The target was 2-amino-4-hydroxy-6-hydroxymethyldihydropteridine diphosphokinase from Ammonifex, an enzyme of folate biosynthesis.

Target sequence: MSIRVTAYIGLGSNLGDREENLRCAVRLLQDPGSIKMKRLAPLYRTAPLGEIDQPEFLNTVAEVATRLSPHQLAARLFQIEDELGRVRERHWGPRVVDLDLLLYDDLVLNEPDLVVPHPRLTERAFVVAPLAVLAPDMPLPGGFTASELAVALRKKQSIVQVKDVDWLG

Starting minibinder, 75 residues: MPLTPEEIAAMSPEEFIRVLSERTLAYLERTGQARRMTRENVDEYFRKHLGQVFDFSDEVQERYVDELMRLIEER

Here is the predicted structure of the unmutated complex.
Amino acid sequence: MSIRVTAYIGLGSNLGDREENLRCAVRLLQDPGSIKMKRLAPLYRTAPLGEIDQPEFLNTVAEVATRLSPHQLAARLFQIEDELGRVRERHWGPRVVDLDLLLYDDLVLNEPDLVVPHPRLTERAFVVAPLAVLAPDMPLPGGFTASELAVALRKKQSIVQVKDVDWLG
Amino acid sequence: MPLTPEEIAAMSPEEFIRVLSERTLAYLERTGQARRMTRENVDEYFRKHLGQVFDFSDEVQERYVDELMRLIEER
């Protein structure tokens, strides 16, 4: 019997129809028998610092239940990025979505091709703020909770919630 | 239980260091990392996960590292 593990996935897009790209990514994540969507955080926009014409990201975090190993889950995330990138660009080009494995239960992995918790998790307001909505009391690397880190990071990083938790419809 | 920014600001330096060190230890124990920590690793861990978020003086950082290593060695 396979045990489902809770994992957190960061989603971001700064090319094309960013919200639609994230919707497509969420749809592909819901894979029968292996990945079940539990909750999806609000949608956030990162304001550019010092350069107004740079593309802004839309970001969110998904909480999923999965039977996949962390390696299989990471491989599936890469596959989804590749599928969406190929469809929009046909041959090559920048990826239209970024999917990051943020957390996989309490597991710590430090492998060349897979680092969990995500190595920049505690540095990024656009990850920690949506995570804090889903799991405010979750201890993160260093020992502070997601809600505590979100408050601290938002003092230094500009981030705006643009849609509520029901943004998928 | 999350601390509010007001609660954090009201702590004495000694209380803050104790709370922070105990939380870091709890996380390291929960994730199976505590036995692998050295003083050098703790200093690097602090800089990566706490020092970028909270503006600690060098004195506070040194005291945090001292307290966390003391707690690790007592367990």

The site centred on a target loop, Pro136 to Thr145, and the following helix, Ser147 to Lys156. The loop offered exposed backbone at Gly142 and Gly143 beside the ring of Phe144, while the helix mixed nonpolar and charged side chains. Throughout, residues numbered above 100 are the target's and the rest are the binder's. All structures and outcomes were computed rather than measured, so experiments might show different effects. Each trial modified the best design so far, called the parent.

## Trial 1: R30E/F54Q

R30E/F54Q gave a far poorer predicted binder. In the parent, Arg30 formed a salt bridge with Asp106, and Phe54 lay against Phe144 and Ala152. The variant could not be placed reliably. Charge repulsion and lost nonpolar contact were both plausible causes, but the trial did not separate them.

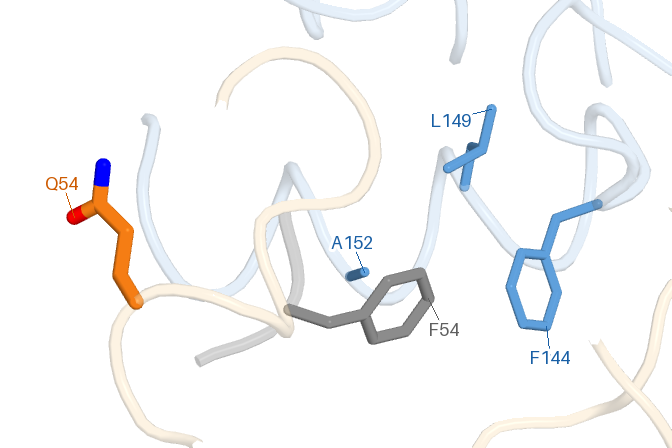
F54Q overlaid on the parent's pose, with the old side chain gray, the new one orange, and target Phe144, Leu149 and Ala152 blue. Only one of the repeated predictions is pictured each time, with dashes for its possible hydrogen bonds; the text counts only contacts that most of the models share.

## Trial 2: P5D

With P5D, predicted affinity was essentially unchanged. Pro5, in the binder's first helix, had only grazed Val151, whereas aspartate formed a salt bridge with Lys155. The cost of drawing both charges from water may have offset the gain, and the swap was not kept.

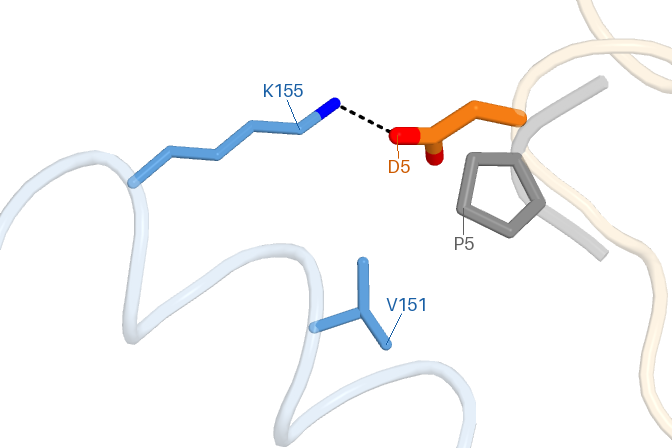
P5D beside target Val151 and Lys155.

## Trial 3: L3M

L3M came out level in the prediction and was set aside. Methionine preserved this loop position's backbone hydrogen bond to Glu148 and added packing against Phe144 and Glu148, without evident benefit.

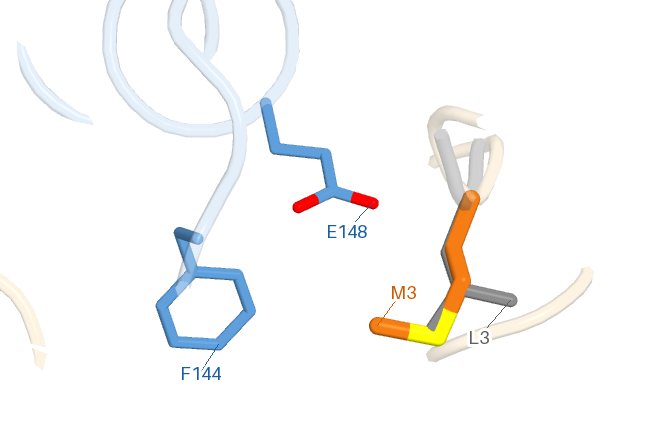
L3M with target Phe144 and Glu148.

## Trial 4: R23E/Y45H

Predicted affinity decreased sharply with R23E/Y45H. Arg23, in the second helix, had paired with Glu148, while Tyr45, in the third, had touched Pro141 and hydrogen-bonded to the Gly142 backbone. No dependable pose emerged. Glutamate may have repelled Glu148, and the shorter histidine may have missed the backbone, so either swap could have been responsible.

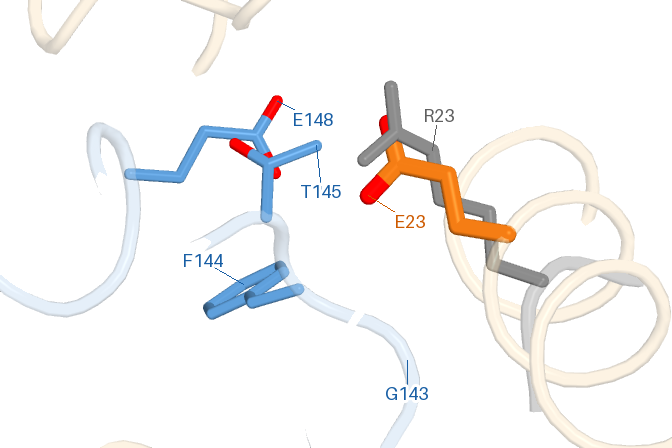
R23E near target Gly143, Phe144 and Glu148.

## Trial 5: L50Q

The L50Q variant was predicted to bind far more weakly. Leu50, in the third helix, had rested on Gly142 and Phe144. With glutamine the binder's position became uncertain, suggesting that this patch poorly accommodated a polar amide in place of a hydrocarbon.

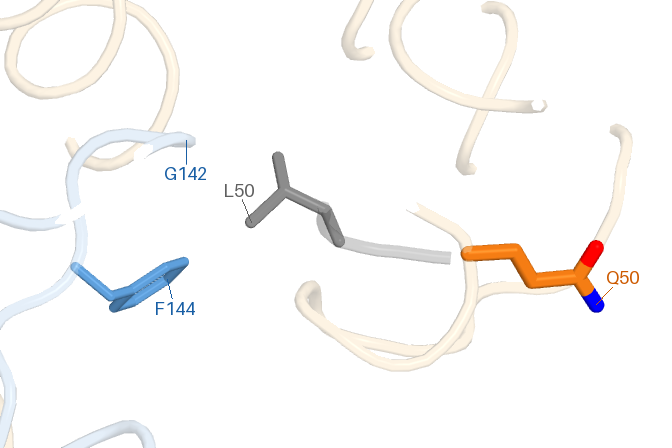
L50Q overlaid on the parent's pose, with target Gly142 and Phe144.

## Trial 6: Y27W

Y27W came out behind in the prediction. From the second helix, tryptophan covered Pro139, Leu140 and Pro141 as tyrosine had, but Lys48 lost its hydrogen bond to the Pro119 backbone. The larger ring may have shifted the binder without finding new partners.

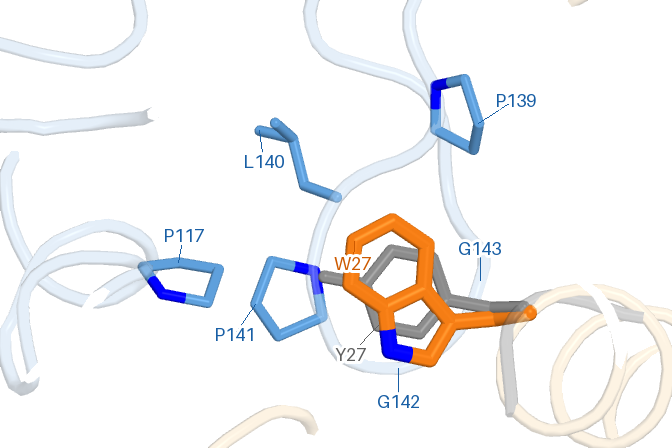
Y27W with target Pro117 and Pro139 to Gly143.

## Trial 7: P2N/L50I

P2N/L50I produced a better predicted binder, which became the parent. Near the binder's N terminus, Pro2 had leaned on Asp137 and Glu148; asparagine instead hydrogen-bonded to Asp137 and Thr145. Ile50 retained leucine's contacts with Gly142 and Phe144. The new hydrogen bonds offered one explanation and isoleucine's different branching another, but neither swap was isolated.

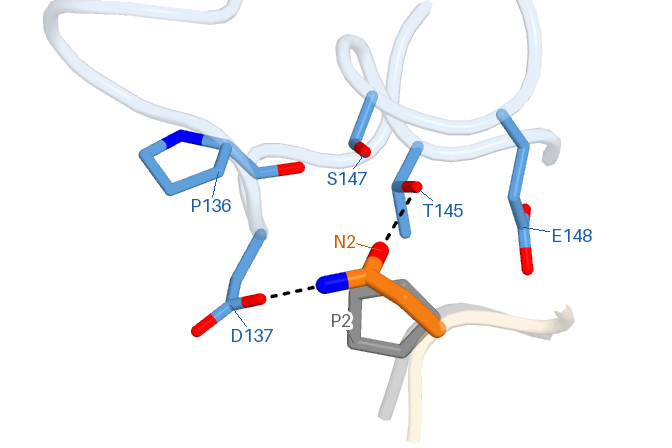
P2N among target Asp137, Thr145 and Glu148.

## Trial 8: L20A

Predicted affinity increased with L20A, and the swap was carried forward. Alanine, in the second helix, still touched Phe144. Elsewhere, Tyr27 reached Gly143 and Phe54 reached Leu149, although Val53 left Ala152. The smaller side chain probably let its neighbours settle closer to the target.

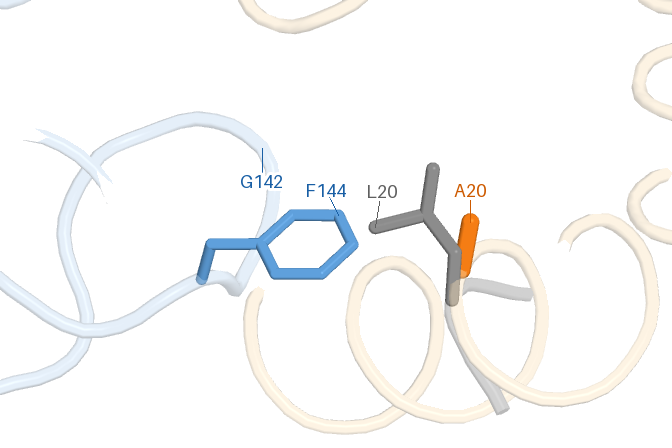
L20A beside target Gly142 and Phe144.

## Trial 9: F54R

F54R left predicted affinity about the same and was not retained. Phe54, just beyond the third helix, had contacted Phe144, Leu149 and Ala152, whereas arginine found no stable partner. Val53 moved from the target helix to Phe144, and His49 and Gln52 gained contacts, a rearrangement that may have compensated for the missing ring.

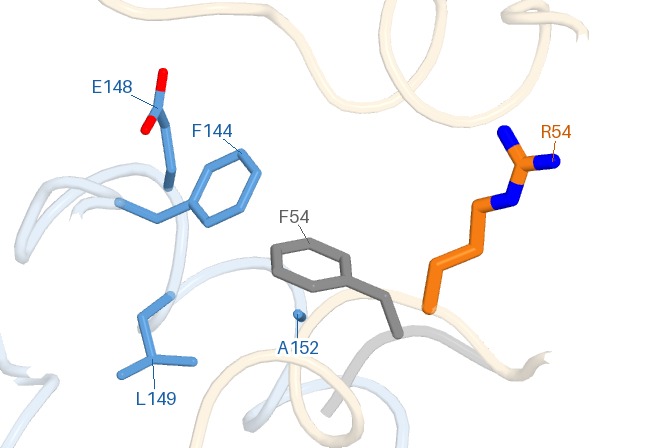
F54R with target Phe144, Leu149 and Ala152.

## Trial 10: T24S

The T24S variant was predicted to bind about as tightly as the parent, which stayed in place. Serine, in the second helix, gave up threonine's packing on Gly142 but kept the hydrogen bond to its backbone, and Leu3 gained contact with Glu148. The methyl group appeared dispensable.

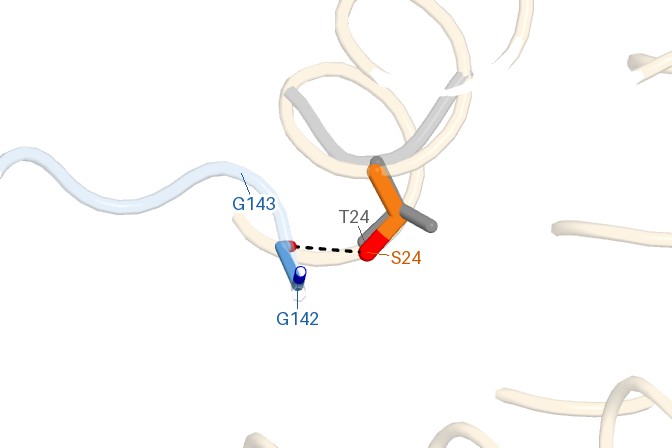
T24S beside target Gly142 and Gly143.

## Trial 11: K48R

K48R made no appreciable difference to the prediction and was dropped. Lys48, in the third helix, had hydrogen-bonded to the Pro119 backbone, while arginine merely brushed Pro119, Thr122 and Glu123. That bond therefore seemed minor, and its loss alone was unlikely to explain the Y27W result.

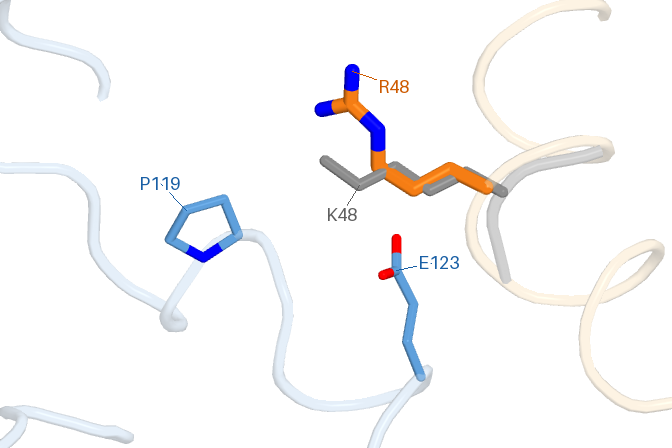
K48R near target Pro119 and Glu123.

## Trial 12: R23Q

Predicted affinity was much lower with R23Q. Glutamine stayed against Gly143 but lost arginine's salt bridge to Glu148 and its contact with Phe144, and Asn2 no longer packed against Thr145. Together with trial 4, this suggested that the position needed arginine's positive charge, its reach, or both.

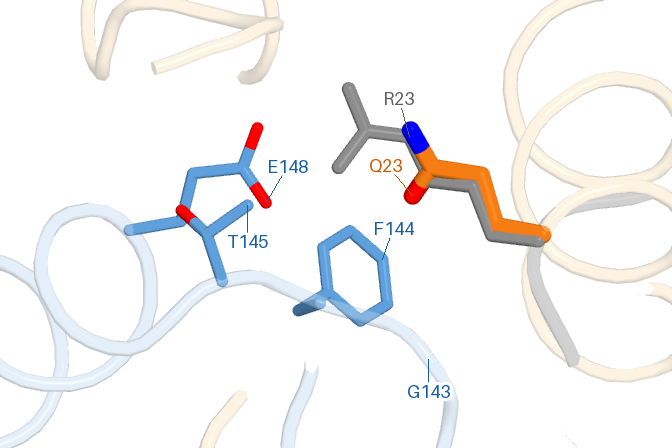
R23Q with target Gly143, Phe144, Thr145 and Glu148.

## Trial 13: A20V/I50L

A20V/I50L was a poorer predicted binder. Both positions kept their partners, Phe144 for Val20 and Gly142 and Phe144 for Leu50. Tyr27 lost Gly143, although Asn2 and Arg30 gained contacts. Renewed bulk at position 20 would fit trial 8, but the return to leucine could also have contributed.

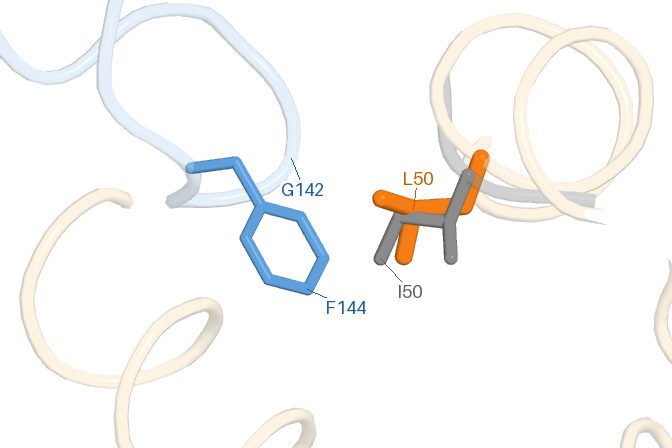
I50L beside target Gly142 and Phe144.

## Trial 14: A20Q

With A20Q, predicted affinity decreased. Glutamine kept the Phe144 contact and added a hydrogen bond to the Gly142 backbone, yet Tyr27, Val53 and Phe54 parted from Gly143, Leu153 and Leu149, respectively. Like leucine, it apparently propped the surfaces apart, at a cost that the new bond did not repay.

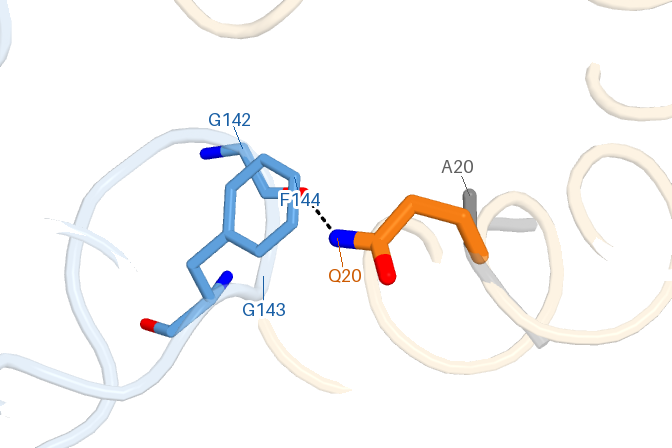
A20Q with target Gly142, Gly143 and Phe144.

## Trial 15: P5D/T24S

P5D/T24S came out ahead in the prediction and became the parent. Asp5 kept proline's contact with Val151 and added the Lys155 salt bridge. Ser24 held its hydrogen bond to Gly142 but shed threonine's packing there, while His49 gained contact with that glycine. Each swap had been neutral alone, although P5D had been tried on an earlier parent. The contacts did not establish whether the two cooperated or Asp5 benefited from the intervening changes.

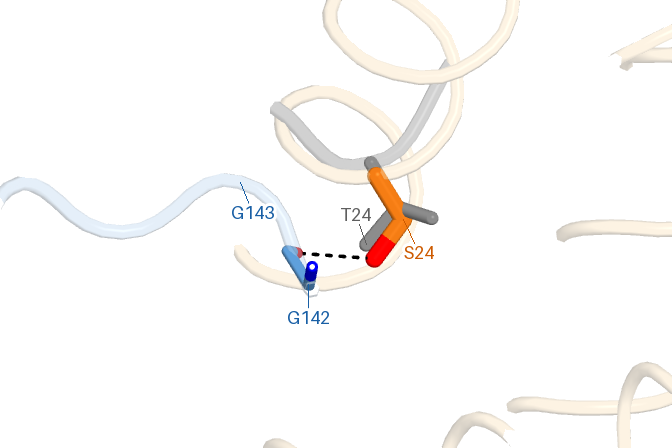
T24S with target Gly142 and Gly143.

## Trial 16: Y27F/D55L

The Y27F/D55L variant was predicted to bind more weakly. Lacking the hydroxyl, Phe27 still covered Pro139 to Pro141 but no longer reached Gly143. In the loop after the third helix, Leu55 replaced aspartate's salt bridge to Lys156 with simple packing. Either loss could have accounted for the result.

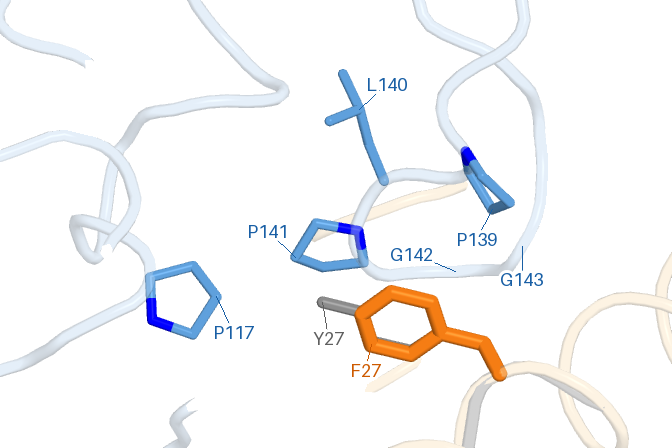
Y27F with target Pro117 and Pro139 to Gly143.

## The final design and the target's preferences

The best design came from trial 15. It carried P2N/P5D/L20A/T24S/L50I and was predicted to bind far more tightly than the start.

Final sequence: MNLTDEEIAAMSPEEFIRVASERSLAYLERTGQARRMTRENVDEYFRKHIGQVFDFSDEVQERYVDELMRLIEER

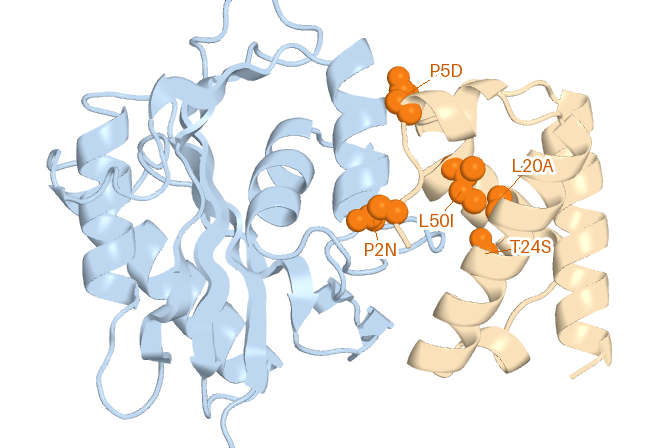
The final complex, with the target pale blue, the binder pale orange, and side chains differing from the start as orange spheres.

The predictions favored a close fit around target Pro139 to Phe144. On the binder, this meant a small alanine at position 20, an aliphatic residue such as isoleucine at 50, tyrosine at 27, and arginine at 23 to meet Glu148. Serine or threonine at 24 supplied a hydroxyl to the Gly142 backbone, as did Tyr45.

Around this core, the favored design placed Asn2 by Asp137 and Thr145, Asp5 by Lys155, Arg30 by Asp106 and Asp55 by Lys156, although support for these, and for Tyr45, came only from paired swaps. Positions 3, 48 and 54 tolerated the single swaps tried. The predictions argued most strongly against replacing Arg23 or making position 50 polar, and also against added bulk at 20 or 27, even where a larger residue offered a new hydrogen bond.